# Nanobody mutations against an IS110-like transposase domain

The target was a 94-residue sequence from an IS110-like transposase N-terminal domain-containing protein of the Sulfolobaceae.

Target sequence: MKTPVAGINISKDKLIVYFQGKFYEFPNDKQGFEEVMPRGCKVGIKSTGVYHVNLAKYEVRVINPLVIKKFKDFRGKKSDKNDAKKLAELVVNM

The binder was a 119-residue nanobody, numbered here sequentially rather than by an antibody scheme.

Starting sequence: QVQLQESGGGLVQSGGSLRLSCAASRNAENIFAGGWYRQAPGNQRELVASINLFGNPNYVDSVKGRFTISRDIAENTVYLQMNSLNPEDTAVYYCKGYLGKDGRSTRYWGKGTQVTVSS

Computed backbone of the complex, before any changes:
């Protein structure tokens, strides 16, 4: 059984999650974080703002935006949804 | 317009079991994360169990090993299986759900269902 993977792109107003081929948007607040932060799942997280989360409680990989940029396909277009998908794809190989 | 509807509550003897169900009142929105809360008279509403987008359950210590939260995406329903019930579990049980379409989400609460455990 493979560990499930997800990508989370954190913006000022919302959390954009890519999981099992679908996109989900949650409010960027404490409760929204608690409902998306996984246990037993590999998660790539990109943060674009000042946001303090106690990551010690969670099994997550925080991905530097520069790493995301280097892993972009030449044909890929930049968007918050595409970033969440790329984060999930990056975590698969880690 | 959109409401969560709990069912499955009732009166049960100590040691018994109940299964609570929580479904959305409209088919256009899916429950993709949620939880169960309970409130006894004179107390604040407290978390019992939750299940996140990824299917990870979480339980308060007092129900671990006795309660199981689950989610059926095809049935658009969240369940709480409650085993080995005792009188301390007596409360109104509320469902909380994240529902949405096209990736948006809104938090909703159900109306509550009474669970009464007799000694």
């Amino acid at each position: 059984m493979k560990t499930p993977v997800a990508g989370i792109n954190i913006s000022k107003d919302k959390l954009i999650v890519y999981f099992q081929g679908k996109f989900y948007e949650f409010p960027n607040d404490k409760q929204g974080f608690e409902e998306v932060m996984p246990r037993g799942c590999k998660v790539g997280i990109k943060s674009t703002g000042v946001y303090h989360v106690n990551l010690a409680k969670y099994e997550v990989r925080v991905i530097n935006p520069l790493v995301i940029k280097k892993f972009k396909d030449f044909r890929g277009k930049k968007s918050d949804k595409n970033d969440a998908k790329k984060l999930a794809e990056l975590v698969v190989n880690m | 317009q959109v409401q969560l509807q709990e069912s499955g509550g009732g009166l049960v003897q100590s040691g018994g079991s109940l299964r609570l169900s929580c479904a959305a009142s409209r088919n256009a929105e899916n429950i993709f994360a949620g939880g169960w809360y309970r409130q006894a008279p004179g107390n604040q509403r407290e978390l019992v169990a939750s299940i996140n987008l990824f299917g990870n359950p979480n339980y308060v210590d007092s129900v671990k090993g006795r309660f199981t939260i689950s989610r059926d995406i095809a049935e658009n329903t969240v369940y709480l299986q409650m085993n080995s019930l005792n009188p301390e579990d007596t409360a109104v049980y509320y469902c909380k759900g994240y529902l949405g379409k096209d990736g948006r989400s809104t938090r909703y609460w159900g109306k509550g269902t009474q669970v009464t455990v007799s000694s």

The target site comprised strand residues (A6, V17, F19, K22 to P27 and V43), a helix spanning Q31 to V36, and a loop from M37 to C41. All structures and changes in binding reported here were computed, not measured. Each mutant was compared with the parent sequence, meaning the best design up to that point.

## F32L

With F32L in CDR1, the binder was predicted to bind about as well as before. Neither version could be placed reliably on the target, so no contacts could be assigned to the aromatic ring or its aliphatic replacement. The starting sequence remained the parent.

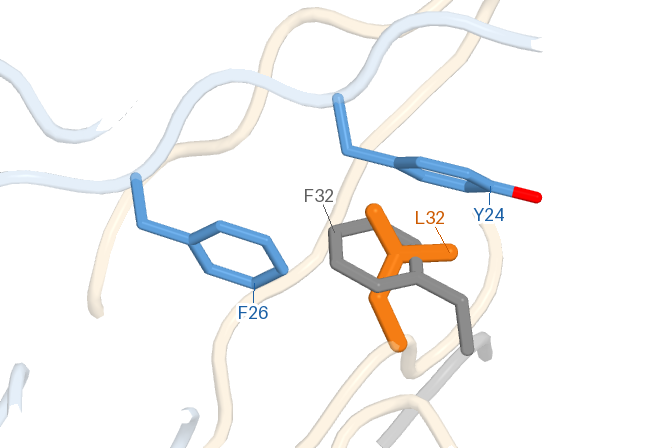
F32L with target Y24 and F26, showing the old side chain in gray, the new one in orange and target residues in blue. Dashes in these pictures mark polar contacts in a single prediction; a bond that most other predictions lack is treated as absent in the text.

## F32L/N52R/G103T

The modelled interaction of F32L/N52R/G103T lost strength against the parent sequence. This mutant altered all three CDRs and also lacked a dependable binding mode, leaving the decline unexplained. It was discarded.

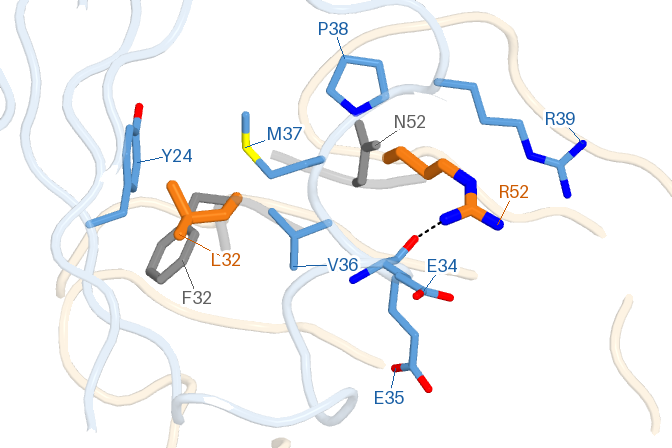
N52R and F32L with target Y24 and E34 to R39.

## F32Y

With F32Y, the target was expected to be held more tightly. A defined complex emerged, in which binder Y32 lay against target Y24 and F26 and hydrogen-bonded to the E25 backbone. Tyrosine keeps the ring of phenylalanine and adds a hydroxyl, a combination that plausibly suited a strand offering both aromatic and polar groups. F32Y was carried forward.

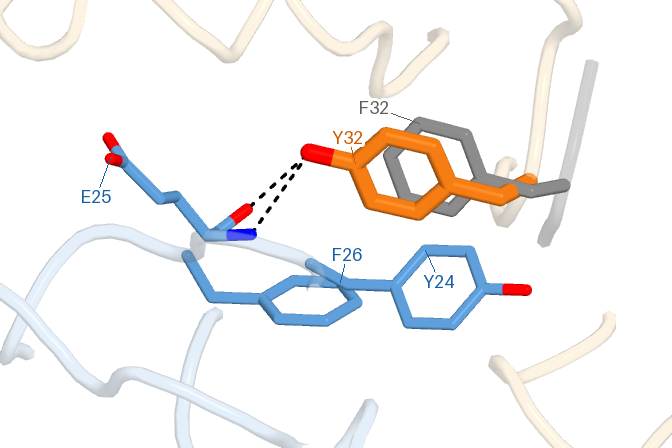
F32Y with target Y24, E25 and F26.

## L53D/T106V/R107V

L53D/T106V/R107V left the binder with far worse predicted binding and no reliable placement. In the parent, CDR2 residue L53 had rested on target V17, F19, Y24 and F26. In CDR3, T106 had contacted target E25, while R107 had met P27 and formed a salt bridge with D29. Charge on a hydrophobic patch was a likely cost, but the mutations were not separated, and none was kept.

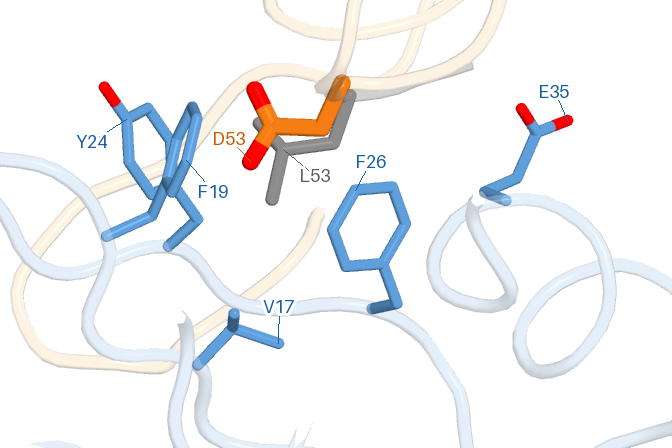
L53D, overlaid on the parent complex, with target V17, F19, Y24, F26 and E35.

## L53R

The computed interaction of L53R was far weaker than the parent's. Leucine had covered the target's hydrophobic patch while its backbone bonded to that of target E35; with arginine, no defined complex remained. This single mutation suggested that the patch could not accommodate a long, charged side chain. Leucine was retained.

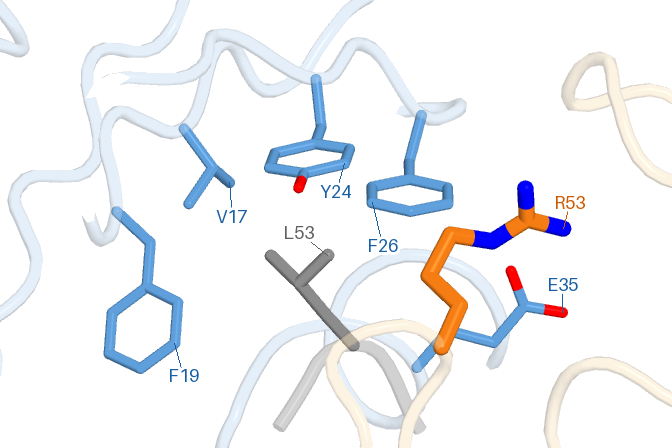
L53R with target V17, F19, Y24, F26 and E35.

## I51H

With I51H, the target was predicted to be held about as tightly as before. Both side chains at this CDR2 position only grazed target E35, consistent with a peripheral role. Binder R107 gained a contact with target Q31 without evident benefit, and the parent was unchanged.

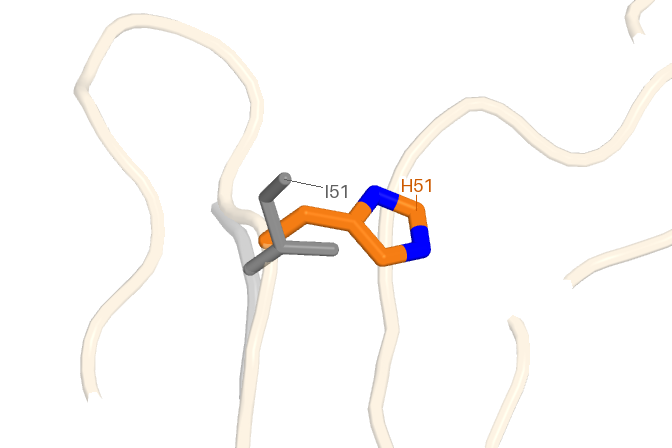
I51H, with no target residue close enough to be drawn.

## N30E/N56E/R107Y

N30E/N56E/R107Y improved predicted binding. Binder N56 had hydrogen-bonded to the target R39 backbone, whereas E56 bonded to the backbones of R39 and G40, lay against R39 and engaged it through its own main chain. Binder E30 came within slight reach of target K22, and F54 gained contact with target V43.

Binder Y107 still met target P27, but the salt bridge to D29 was lost, as was that between binder K96 and target E35. A fuller grip on the loop may have outweighed these losses. All three mutations entered the parent sequence.

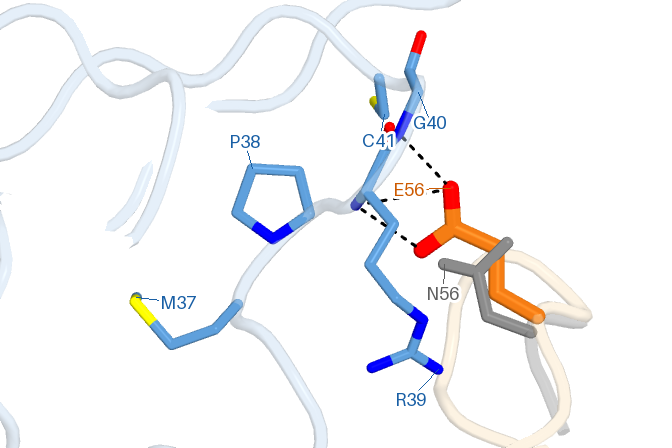
N56E with target M37, P38, R39, G40 and C41.

## Y32E/Y98P/G103S

The modelled interaction of Y32E/Y98P/G103S lost a great deal of strength, and no dependable complex was found. Binder Y32 had covered target Y24 and F26, Y98 in CDR3 had contacted F26, P27 and E35, and G103 had only brushed E25. Removing both rings probably stripped the strand of its partners, and proline may have distorted CDR3. The mutant was dropped.

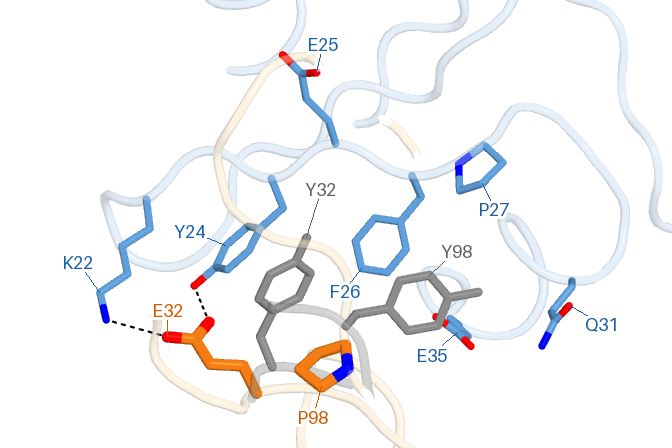
Y32E and Y98P with target K22, Y24 to P27, Q31 and E35.

## G34A/N58T/D102G

With G34A/N58T/D102G, the target was expected to be held more tightly. The mutated sites offered little explanation: binder position 34 lost a marginal contact with target E35, position 58 still grazed R39, and position 102 had no persistent partner.

Elsewhere, binder L53 exchanged target F19 for V36, Y107 reached Q31, A33 left F26, and Y32 lost its hydrogen bond to E25. The gain may have reflected a small reseating of the binder. The mutations were adopted together.

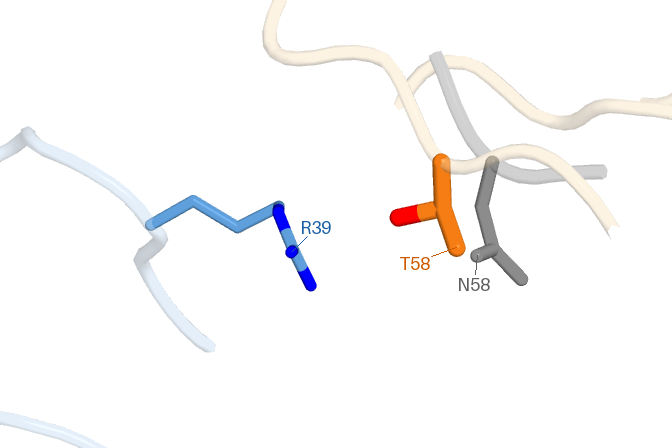
N58T with target R39.

## A28G

As for A28G, predicted binding ended up about the same. Neither residue at this CDR1 position made lasting contact with the target. A new backbone hydrogen bond between binder G103 and target E25 brought no clear advantage, so alanine stayed.

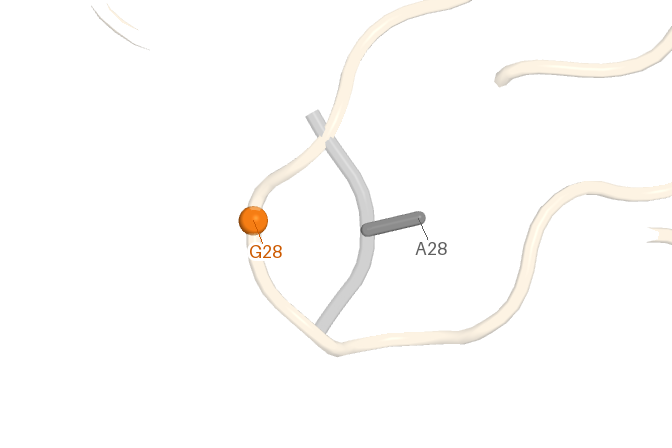
A28G, with the parent overlaid on the mutant complex and no target residue close enough to be drawn.

## Y32Q/E56Q/Y107R

The computed interaction of Y32Q/E56Q/Y107R was far weaker than the parent's. Binder Q32 still lay on target Y24 and F26, but Q56 held only R39, whereas E56 had also contacted P38 and bonded to the G40 and C41 backbones. Binder R107 traded tyrosine's contacts with target Q31 and E35 for a salt bridge to D29.

Binder K96 regained its salt bridge with target E35, while E30 lost the one it had formed with K22. The restored ion pairs apparently could not offset the combined losses, and the mutant was rejected.

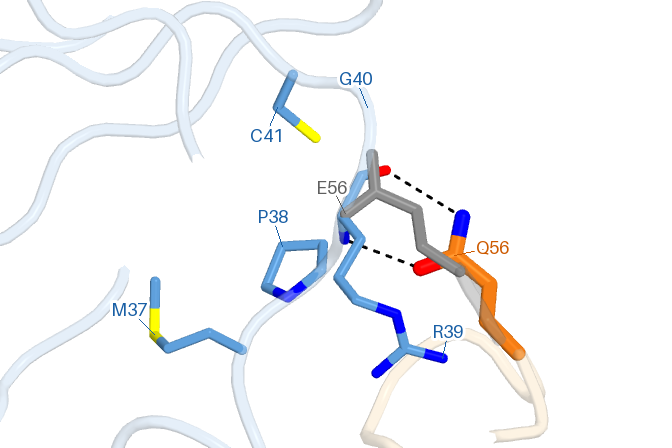
E56Q with target M37, P38, R39, G40 and C41.

## Y32Q/E56R/Y98T

With Y32Q/E56R/Y98T, the target was predicted to be held far more weakly. Binder Q32 again met target Y24 and F26, and R56 engaged only R39, a residue of like charge. Binder T98 kept target F26 and bonded to E35 but lost P27 and the E25 backbone. The salt bridge from binder E30 to target K22 also disappeared. Losses on both strand and loop probably contributed, and the parent stood.

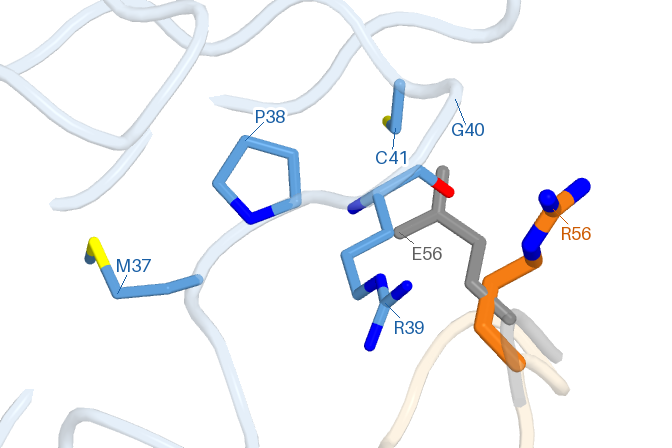
E56R with target M37, P38, R39, G40 and C41.

## E56D

E56D left the binder with worse predicted binding. Aspartate preserved the charge and the interactions with target R39, but lost P38 and the backbone bonds to G40 and C41. Binder F54 gained contact with target M37. Negative charge alone therefore seemed insufficient, with glutamate's extra methylene needed to reach along the loop. Glutamate was kept.

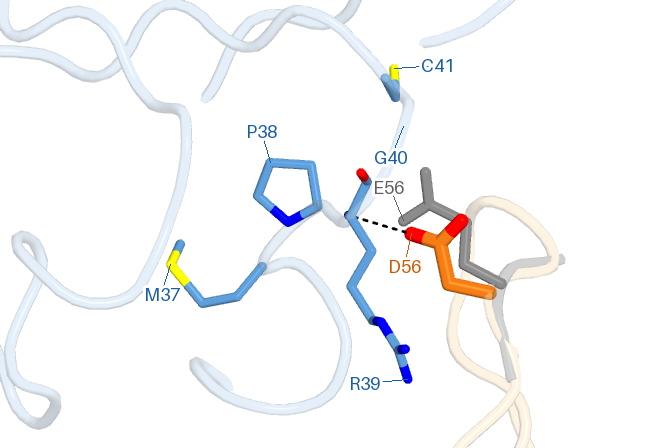
E56D with target M37, P38, R39, G40 and C41.

## Y98D

The modelled interaction of Y98D weakened sharply, and the binder could no longer be placed reliably. Tyrosine had stacked against target F26 and P27 and bonded to the E25 backbone. Aspartate offered no comparable surface and may have been repelled by target E25 and E35. It was not adopted.

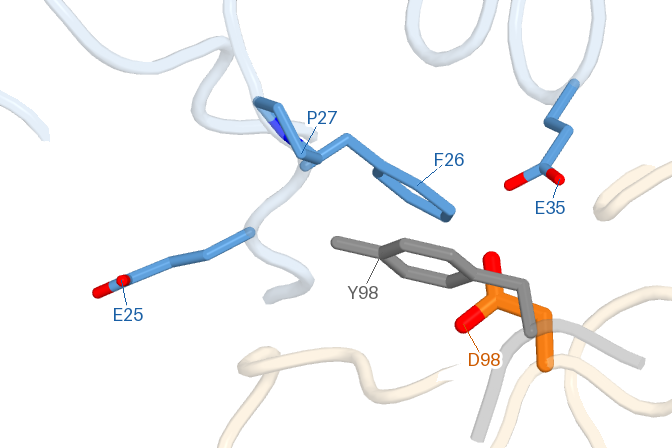
Y98D with target E25, F26, P27 and E35.

## L53Q

With L53Q, the target was expected to be held far more weakly. The binder shifted, and Q53 hydrogen-bonded to target Y24 and the V36 backbone but gave up leucine's nonpolar contacts with V17, Y24 and F26. Binder Y32 lost target F26, and E30 lost its salt bridge. Since a neutral amide was also costly, this patch appeared to require hydrophobicity, not merely an absence of charge. Leucine remained.

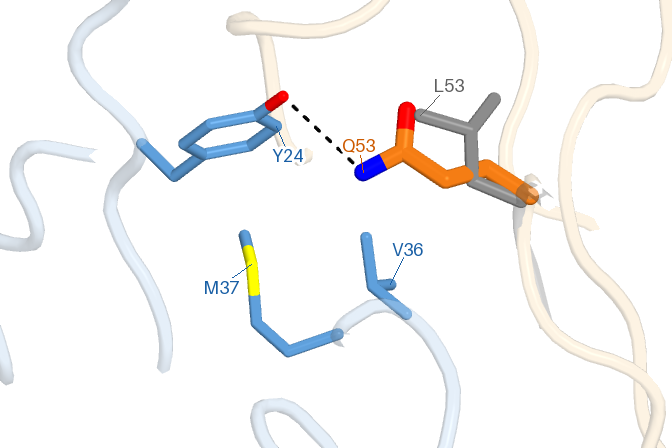
L53Q, with the parent overlaid on the mutant complex, beside target Y24, V36 and M37.

## Y32S/A33G/L53R

Y32S/A33G/L53R gave far worse predicted binding and no defined complex. It removed the binder residues that had shared target Y24 and F26, along with the methyl group of A33, which had met target E35. L53R alone had disrupted an earlier parent and may have sufficed here. The mutant was discarded.

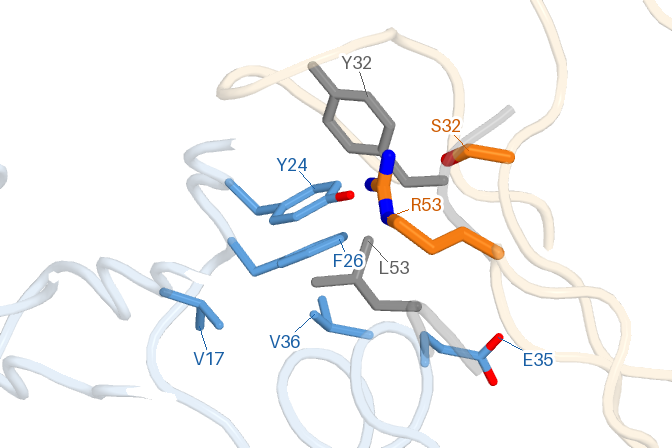
L53R and Y32S with target V17, Y24, F26, E35 and V36.

## I51F

The computed interaction of I51F lost strength against the parent sequence. Phenylalanine, like isoleucine, only skimmed target E35. However, binder L53 moved from target V36 to F19, A33 moved from E35 to F26, and E56 lost its bond to C41, although Y32 regained its bond to E25. The bulkier residue may have repositioned CDR2 indirectly, and isoleucine was retained.

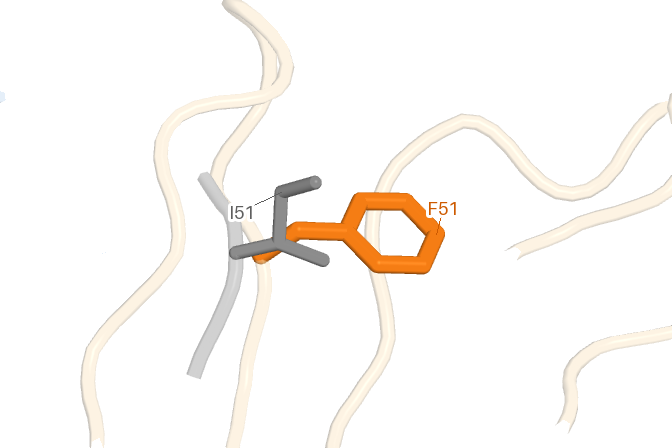
I51F, with no target residue close enough to be drawn.

## S105R

With S105R, the target was predicted to be held more tightly. Serine at this CDR3 position had hydrogen-bonded to the target E25 backbone, whereas arginine made no lasting contact, so the contacts did not explain the gain. Longer-range attraction to acidic target residues was one possibility. S105R joined the parent sequence.

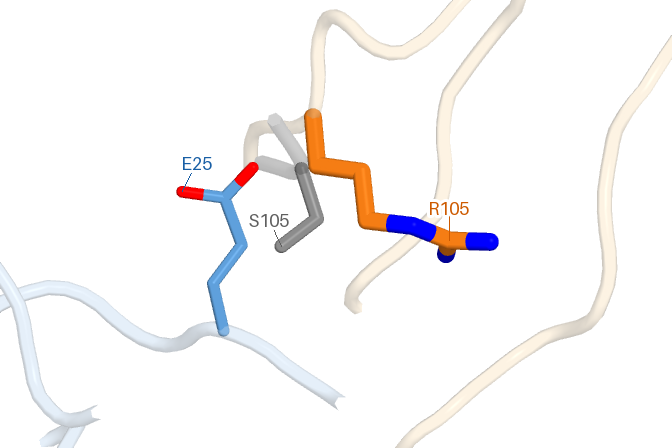
S105R with target E25.

## E56S

E56S left the binder with far worse predicted binding. Serine still touched target R39 but lost P38 and the hydrogen bonds to the loop backbone, while binder L53 lost target V36. Being short and uncharged, serine presumably lacked both the reach and the acceptor strength of glutamate. It was not kept.

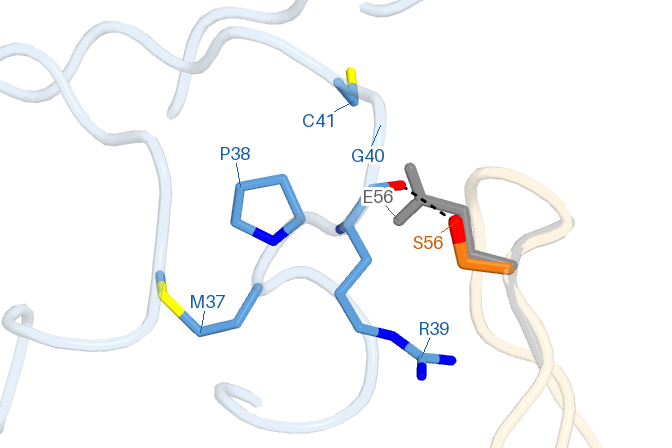
E56S with target M37, P38, R39, G40 and C41.

## Final design and interface requirements

The best design carried N30E/F32Y/G34A/N56E/N58T/D102G/S105R/R107Y. It was predicted to bind far better than the starting sequence, through a confidently modelled interface.

Final sequence: QVQLQESGGGLVQSGGSLRLSCAASRNAEEIYAAGWYRQAPGNQRELVASINLFGEPTYVDSVKGRFTISRDIAENTVYLQMNSLNPEDTAVYYCKGYLGKGGRRTYYWGKGTQVTVSS

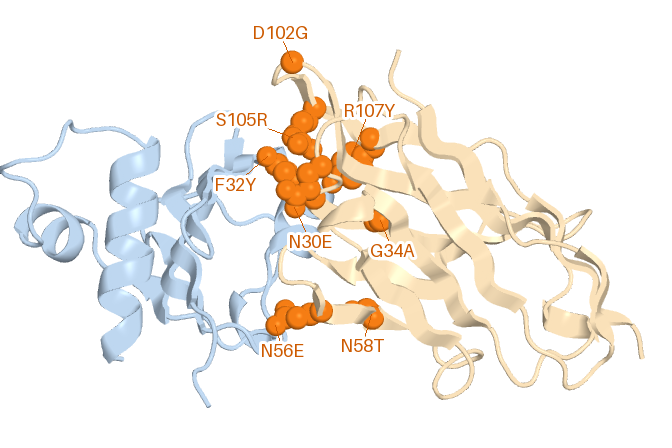
The final complex, with the target in pale blue, the binder in pale orange and side chains that differ from the start as orange spheres.

The predictions favored a hydrophobic center, with binder L53 on target V17, Y24, F26 and V36. Neighboring F54, which was never mutated, covered target A6, F19, V36, P38, C41 and V43. Tyrosines were favored at binder positions 32 and 98, lying along the target strand from Y24 to P27. At position 56, the preferred residue was glutamate, long enough to bond to the target backbone from R39 to C41.

Around the rim, binder E30 paired with target K22, T58 bonded to R39, K96 to Q31, and Y107 to E35, although none was tested alone. Arginine was favored at binder position 105 for reasons that remained unclear.

The predictions argued against polar or charged residues at binder position 53, loss of the tyrosine rings at 32 and 98, shorter side chains at 56, and phenylalanine at 51. Added hydrogen bonds or salt bridges did not rescue mutants that gave up the hydrophobic center or the grip on the loop.